# Side-chain swaps in a minibinder for a cyanobacterial PEP-CTERM protein

The target is a PEP-CTERM protein-sorting domain-containing protein from Cyanophyceae. Every structure and outcome here comes from computation, so the verdicts reflect predicted interfaces and not measured affinities.

Target sequence: MKNLALLSAIALTTTSGLVFGTMQTASALTWNWNYSGTGIEAIGTFTTDNTSDDLGFYQILGITGTRNGETITGLQPVGTPIPGNEPFNVDNLISLNTQQLTGDGFGYSTSGGNYSSPFFANFLPTPNYLEVFSVPPLIPGFENLGTEDSELPISFSASIITVPEPTSILSLFALATVCVPSALKRNKPSKLTDKKLEKVS

Starting binder: QSPVNMEGLTRAEKEELNGIVRLEYRAIRAAFEAEYEPLKAEYLELMELKEKGEITEEQQARLEEVIAQMVALPKAKKAQVKGIGQ

A model of the two together, with the target as the first chain:
């Protein structure tokens, strides 16, 4: 009955561990995102920098996931439109604000040769998220011309993946255990040596 | 971003113009879809006949005409979208 909660916790832990470990040197954040609508199911991760702009937006630098069973194959470059959605460029920005996407939104390609661009549509009578989904023409040699197949309402949500910081916890424990033995051995008779090593002013 | 120059505008003015541009674009897209979807359906029918070896010379000529239109329409849409706000 509640087996999905257990599986979700395991999957999140595994995914977070792998993604977090690979980005250790880059000072990056990983986000979970998902959206759904009529005939639309998409889920994945973002990688962003760890610094937001003055309005609370982070730059999306990478994307993974699936849409309707198709694998996401790439992030749309900032300042370009997905094929078929000209001239509406993506900004690839994400926030924790109530409006998580801008009016430009983000974009991606899929393994089916299609394109998607979720964004916040302020022009609707009740402002809401929309997805533009573009499918290229079926004609051989013109697959990259892209067309707009839909622009449909979606429910979009994203959150930063939070994990325990084991290094911080281990560092505190390590300091506590090391300090106790070191304090008992404060008779570093090489105190003269230790003082030289410890601080030279 | 929008094809309309938004420099020097307040946030409220930018939002209003962006909404107008989006609404014009939606009208262009609806007209495109109304014209493209019947061509796509005809393309798929004629290609099925061709794969079965059942396509006539007249149908082959129509297929080539449909292909030419399906290539031209996305390009015409791109040109029309560039004219938004003109």
């Amino acid at each position: 009955m509640k087996n999905l909660a257990l599986l979700s916790a395991i999957a999140l832990t595994t995914t977070s561990g792998l993604v977090f470990g690979t980005m250790q040197t880059a000072s990056a954040l990983t986000w979970n995102w998902n959206y759904s609508g009529t005939g639309i199911e998409a889920i994945g991760t973002f990688t962003t920098d760890n610094t937001s702009d003055d309005l609370g937006f982070y730059q999306i630098l990478g994307i993974t996931g699936t849409r309707n069973g198709e694998t996401i194959t790439g992030l749309q470059p900032v300042g370009t439109p997905i094929p078929g959605n000209e001239p509406f460029n993506v900004d690839n920005l994400i926030s924790l604000n109530t409006q998580q996407l801008t009016g430009d939104g983000f974009g991606y390609s899929t393994s089916g040769g299609n394109y998607s661009s979720p964004f916040f549509a302020n022009f609707l009578p009740t402002p809401n998220y929309l997805e533009v989904f573009s499918v290229p023409p079926l004609i051989p040699g013109f697959e990259n011309l892209g067309t707009e197949d839909s622009e449909l309402p979606i429910s979009f949500s994203a959150s930063i993946i939070t994990v325990p910081e084991p290094t911080s916890i281990l560092s505190l424990f390590a300091l506590a255990t090391v300090c106790v033995p070191s304090a008992l051995k404060r008779n570093k008779p090489s105190k003269l040596t230790d003082k030289k090593l410890e601080k030279v002013s | 971003q929008s094809p309309v120059n938004m420099e020097g505008l307040t946030r409220a003015e930018k939002e209003e113009l962006n909404g107008i541009v989006r609404l014009e674009y939606r009208a262009i897209r609806a007209a495109f879809e109304a014209e493209y979807e019947p061509l796509k359906a005809e393309y798929l029918e004629l290609m099925e006949l061709k794969e079965k070896g059942e396509i006539t010379e007249e149908q082959q000529a129509r297929l080539e005409e449909v292909i030419a239109q399906m290539v031209a329409l996305p390009k015409a849409k791109k040109a029309q979208v560039k004219g938004i706000g003109q």

The 86-residue binder has two main helices. On helix 1, V21 and Y25 rest against target F88, and L23 against target F123. Binder R22 lies among target F88, F119 and F123 and hydrogen-bonds to the G103 backbone, while R26 touches F123 and forms a salt bridge with E151. Elsewhere, binder P3 and V81 meet target P87, and M70 meets target I139.

Each mutant is compared with the baseline, the best design up to that point, beginning with this one.

## K78Y

What does an aromatic ring at position 78 of helix 2 do?

K78Y is predicted to be harmful. The original lysine only grazes target E86, and the mutant cannot be placed reliably. Losing a positive charge near that glutamate may matter, but so light a contact is thin evidence.

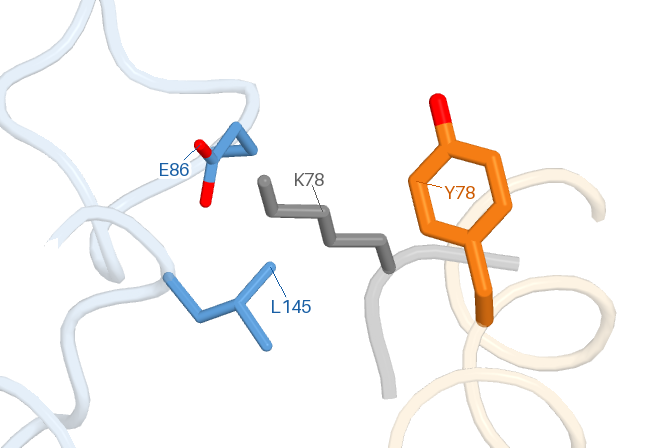
K78Y laid onto the earlier design's pose near target E86 and L145, with the old side chain gray, the new one orange and target residues blue. Throughout, dashed lines are the polar contacts of just the one model drawn; the text follows the consensus of the predictions, so the two can differ.

## R22E/Y36H

How does helix 1 fare with glutamate at 22 and histidine at 36?

R22E/Y36H scores far below the baseline, and its pose is uncertain. Y36 has no consistent target contact, whereas R22 lies against three target phenylalanines and bonds to the G103 backbone. A short, negative side chain plausibly suits that aromatic site poorly, though the swaps are not tested separately.

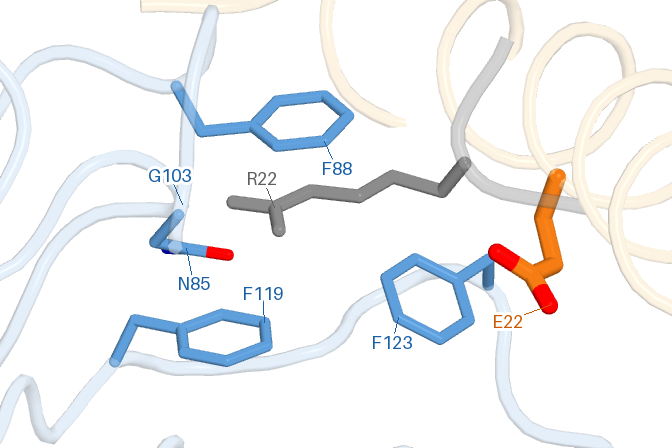
R22E with target N85, F88, G103, F119 and F123.

## K77R

Does it matter which basic residue occupies position 77 on helix 2?

K77R is predicted to be deleterious. The lysine has no regular partner on the target, and the mutant lacks a dependable pose, so the contacts leave this loss unexplained.

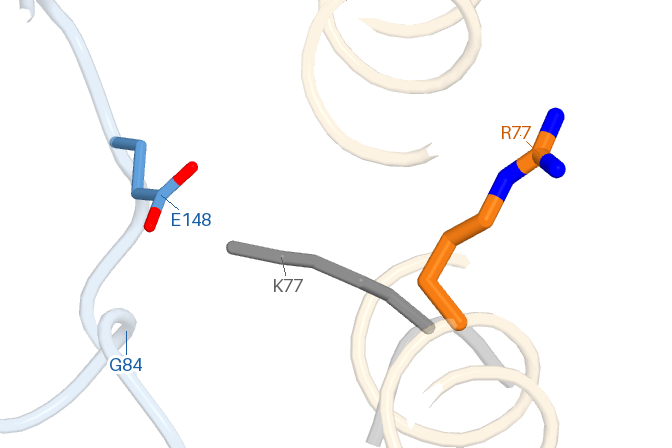
K77R laid onto the earlier design's pose near target G84 and E148.

## Y25K/E33R/K77R

What if K77R comes with two new positive charges on helix 1?

Predicted binding is reduced for Y25K/E33R/K77R. In the baseline, Y25 leans on target F88, while E33 and K77 make no lasting contact. With no reliable model of the mutant complex, the loss cannot be assigned to any one swap.

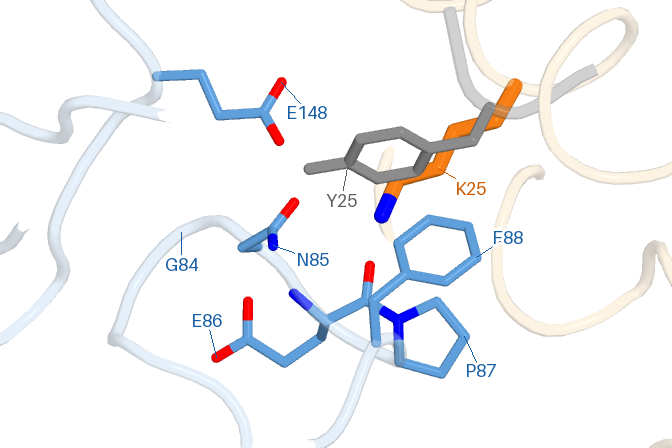
Y25K laid onto the earlier design's pose near target G84, E86, F88 and E148.

## K78L

How does leucine compare with lysine at position 78?

K78L is computed to be unfavorable, and its placement is uncertain. Like tyrosine, leucine removes the charge from a residue that brushes target E86. The two results suggest that this position prefers lysine to an uncharged, largely hydrophobic side chain.

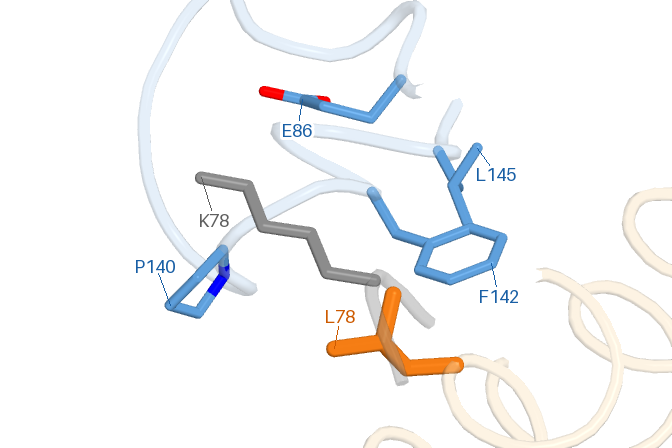
K78L with target E86, P140, F142 and L145.

## Y36L/Y43S

What happens when two helix 1 tyrosines become leucine and serine?

Y36L/Y43S scores below the baseline. Neither tyrosine consistently reaches the target, and the mutant has no trustworthy pose. The rings might support the binder's own fold, but the contacts offer no explanation.

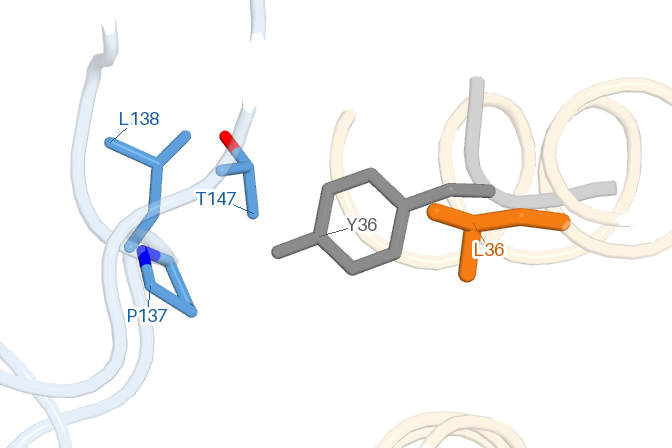
Y36L laid onto the earlier design's pose near target P137, L138 and T147.

## R22V/R26N/Y43W

What follows from shortening two helix 1 arginines and enlarging Y43?

R22V/R26N/Y43W is predicted to be very harmful, with no dependable pose. Valine cannot reproduce the reach of R22 or its side-chain hydrogen bonding, and asparagine cannot replace the salt bridge from R26 to target E151. These are likely costs, although a share from Y43W, at a position off the baseline interface, cannot be excluded.

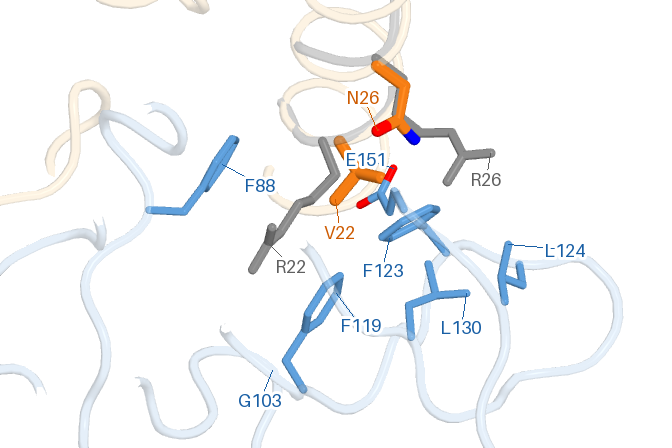
R22V and R26N with target F88, G103, F119, F123 and E151.

## V21Y/P74L/K77R

What does K77R do alongside tyrosine at 21 and leucine at 74?

Predicted binding is greatly improved, and V21Y/P74L/K77R becomes the baseline. Y21 keeps the contact that valine had with target F88. On helix 2, positions 74 and 77 previously had no regular partners. Now L74 rests against target L145, and R77 forms a salt bridge with D149 and a hydrogen bond to the T147 backbone. Binder Y25 also gains a hydrogen bond to target D149, and Y36 one to E148.

Replacing proline may regularize helix 2 while supplying a hydrophobic contact. No swap can be credited individually, but since K77R alone is unfavorable, its effect appears to depend on its companions.

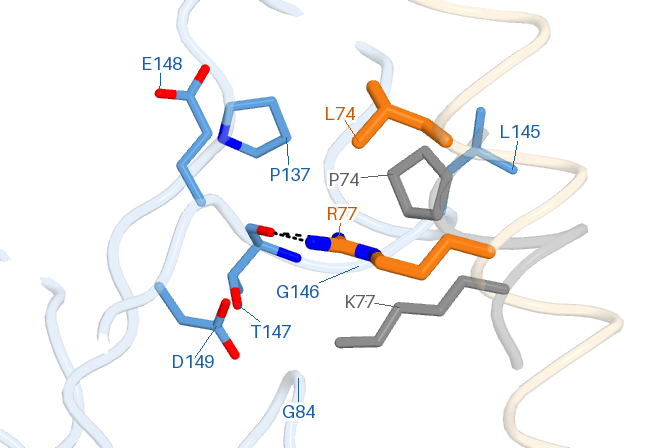
K77R and P74L with target L145, T147, E148 and D149.

## E15D/L74R/K82E

How does the new baseline respond to aspartate at 15, arginine at 74 and glutamate at 82?

E15D/L74R/K82E is computed to be strongly unfavorable. Position 74 leaves target L145 for P137 and F142. On helix 1, the shorter D15 trades a hydrogen bond with target N122 for one with the G103 backbone. Position 82 stays off the interface. Binder Y25 also loses its bond to target D149, and K40 its contact with L138. Putting a charge into a hydrophobic patch is one plausible cause among several.

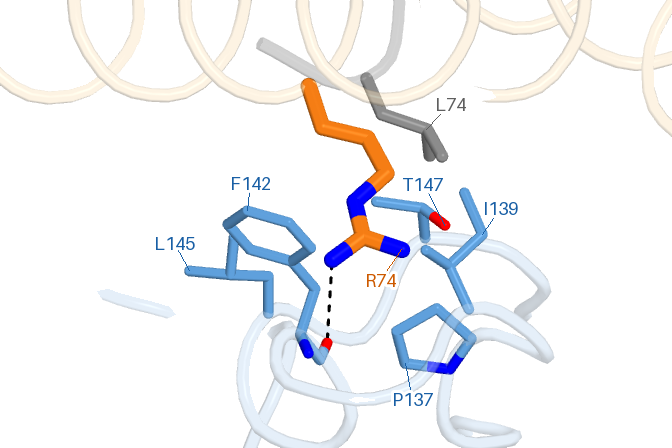
L74R with target P137, I139, F142 and L145.

## L44M

Does methionine differ from leucine at position 44 of helix 1?

L44M is predicted to be neutral, so the baseline stays. Both side chains sit against target L138, suggesting that either hydrophobic shape serves. A new contact between binder R29 and target S150 brings no clear gain.

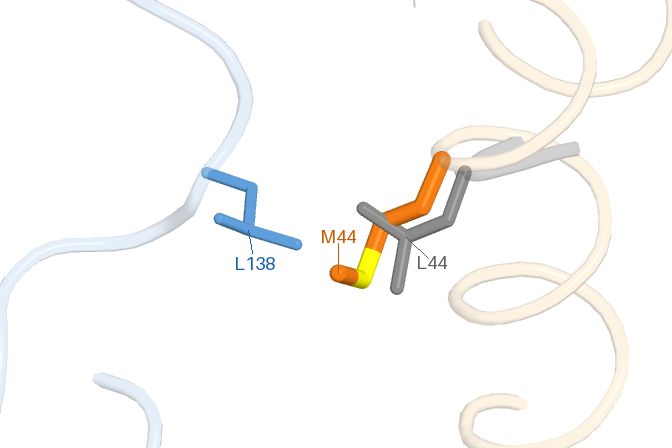
L44M with target L138.

## N18Y

What does a larger side chain do at position 18 of helix 1?

Predicted binding is essentially unchanged by N18Y, which is not kept. The asparagine skims target F88, G103 and D104. Tyrosine settles against D104, and binder R22 picks up a hydrogen bond to target N85. Added contacts evidently need not make a better design.

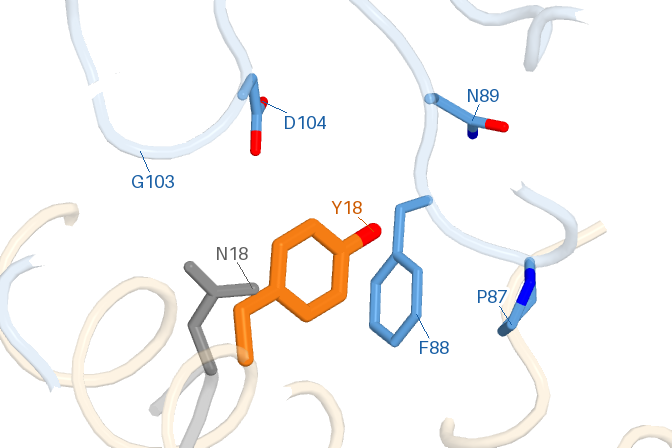
N18Y with target F88, N89, G103 and D104.

## R22M/M70I

What is the effect of methionine at 22 together with isoleucine at 70?

R22M/M70I scores far below the baseline. M22 still touches target F88, F119 and F123 but loses the hydrogen bond to G103, while I70 on helix 2 retains the contact with target I139. Arginine's charged, hydrogen-bonding tip may supply something that a nonpolar chain cannot. However, β-branched isoleucine is less suited to a helix than methionine and could also contribute.

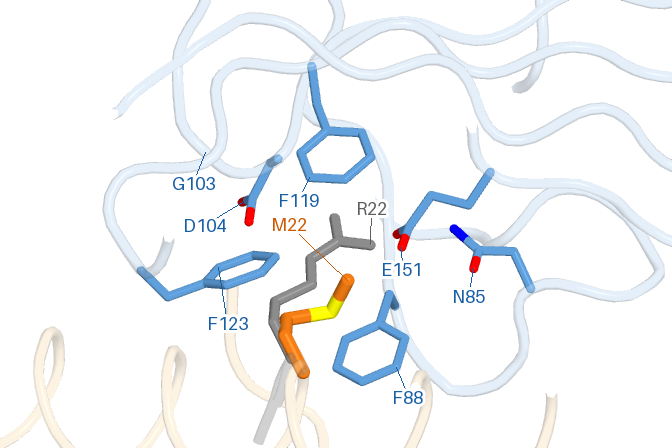
R22M with target F88, G103, F119 and F123.

## Y36E/K75R

How do glutamate at 36 on helix 1 and arginine at 75 on helix 2 fare?

Y36E/K75R is predicted to be deleterious. In the baseline, Y36 lies against target E148 and hydrogen-bonds to it, and K75 touches target L145. Neither replacement holds a contact. Binder K40 also slips off target L138, while R77 and K78 lose their bonds to the backbones of T147 and N144. Repulsion between E36 and target E148 could be part of the reason.

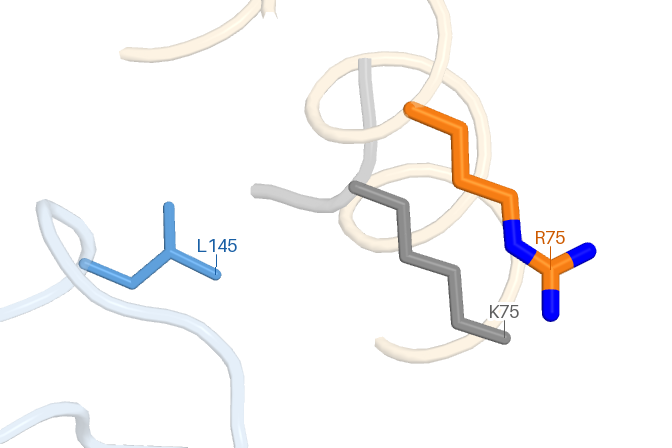
K75R with target L145.

## V4G/V81I

What comes of trimming the N-terminal loop at position 4 and enlarging position 81 on helix 2?

V4G/V81I is predicted to be beneficial and becomes the baseline. Position 4 has no persistent target contact as either residue, and I81 touches target E86 more lightly than valine does. The contacts do not account for the gain.

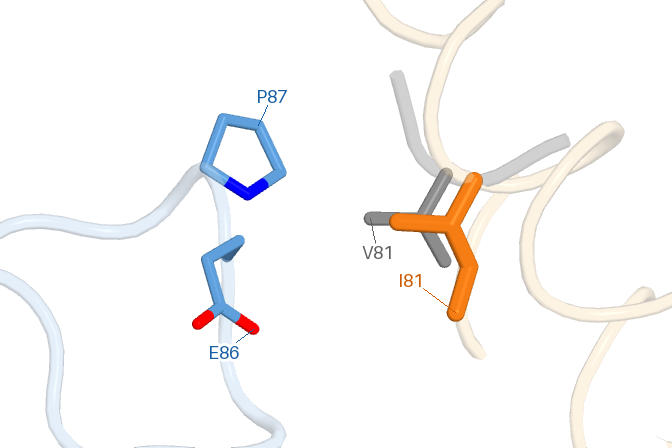
V81I with target E86 and P87.

## L23W

What does tryptophan do at position 23 of helix 1?

L23W is predicted to be harmless, but with no clear gain it is left out. Leucine touches target F123. Tryptophan extends that contact to L124 and P125 and hydrogen-bonds to the F123 backbone. Meanwhile, binder R22 loses its bond to target G103, so the changes may offset each other.

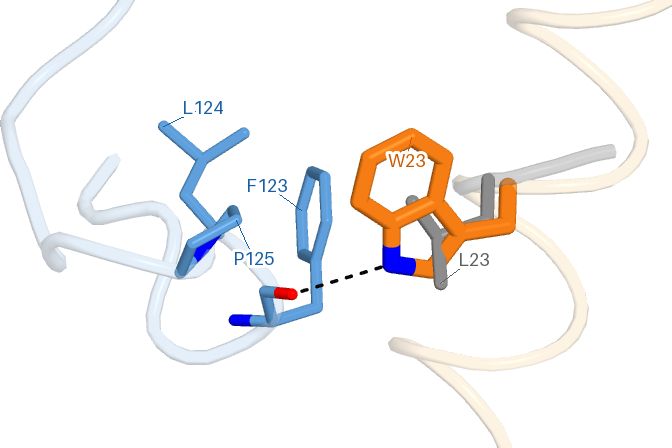
L23W with target F123, L124 and P125.

## Y25K

How does lysine at 25 behave as the only swap on this baseline?

Y25K is computed to be favorable and is carried forward. Here the tyrosine touches target F88 and hydrogen-bonds to the G84 backbone. Lysine preserves both interactions, then also lies along E86 and bonds to its backbone. A flexible chain with a positive tip seems well suited to this loop's carbonyls and acidic surroundings. The earlier, unfavorable mutant containing Y25K had other swaps and a different background.

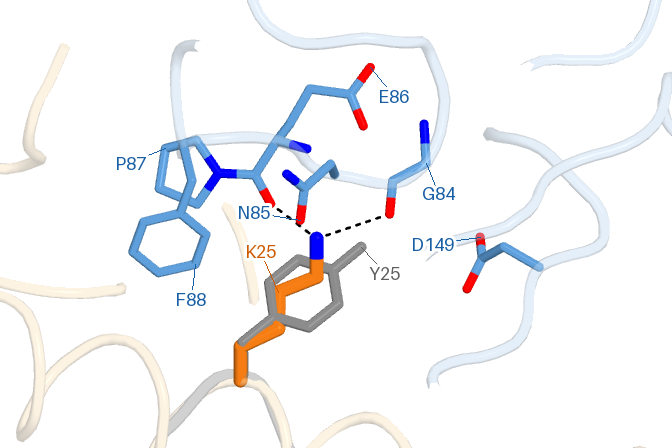
Y25K with target G84, N85, E86 and F88.

## R29F/L74V

What happens with phenylalanine at 29 on helix 1 and valine at 74 on helix 2?

Predicted binding is sharply reduced for R29F/L74V. R29 forms salt bridges with target D149 and E151 and bonds to the G84 backbone, whereas F29 merely rests against D149. V74 still reaches target L145, now joined by binder V71. Binder K25 exchanges its backbone bonds for one to target N85, and R22 loses its own bond to N85. Disruption of this polar network is a likely cause, though the smaller valine may share responsibility.

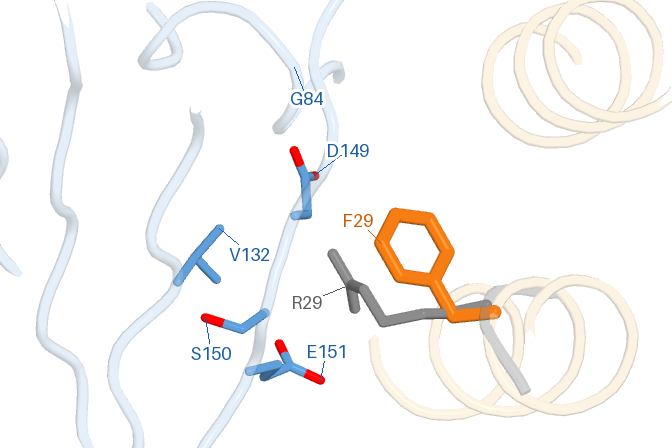
R29F with target G84, D149, S150 and E151.

## The final design

The best design carries V4G/V21Y/Y25K/P74L/K77R/V81I. It scores far above the start, and its interface is predicted with confidence.

Final binder: QSPGNMEGLTRAEKEELNGIYRLEKRAIRAAFEAEYEPLKAEYLELMELKEKGEITEEQQARLEEVIAQMVALLKARKAQIKGIGQ

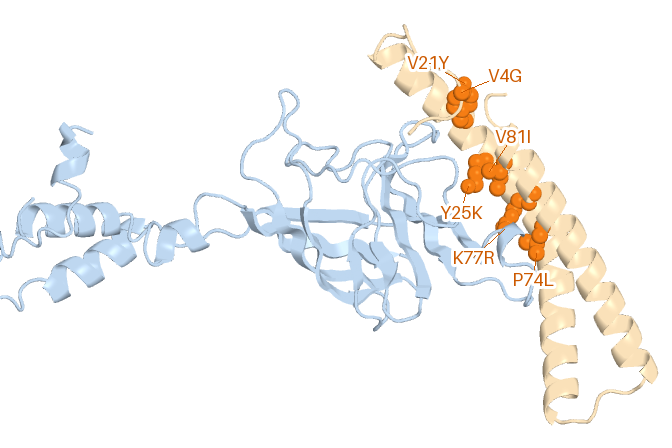
The whole final complex, with the target pale blue, the binder pale orange and side chains that differ from the start as orange spheres.

## What this target wants from a binder

The predictions favor long, basic side chains facing the target's acidic strand and neighboring loop. Binder R26, R29, K40 and R77 pair with target E148, D149 and E151, while K25 bonds to the backbone at G84 and E86. Binder Y36 offers E148 a neutral hydrogen-bonding partner, and K78 bonds to the N144 backbone.

At the target's aromatic patch of F88, F119 and F123, the favored arrangement is binder R22 flanked by Y21 and L23. Every mutant replacing R22 scores far lower, though each also carries other swaps.

The target's L138, I139, F142 and L145 are best matched in these models by hydrophobic side chains: binder Y43 and L44, I67 and M70, V71, and L74, respectively. Position 44 tolerates methionine, and positions 18 and 23 accept larger rings without predicted benefit.

The predictions argue against tyrosine or leucine at 78, at least in the starting design. More tentatively, they disfavor removing the helix 1 arginines at the interface, placing an acid at 36, or putting arginine or valine in place of L74. They also favor judging each swap in its context, since Y25K and K77R each appear in both higher- and lower-scoring mutants.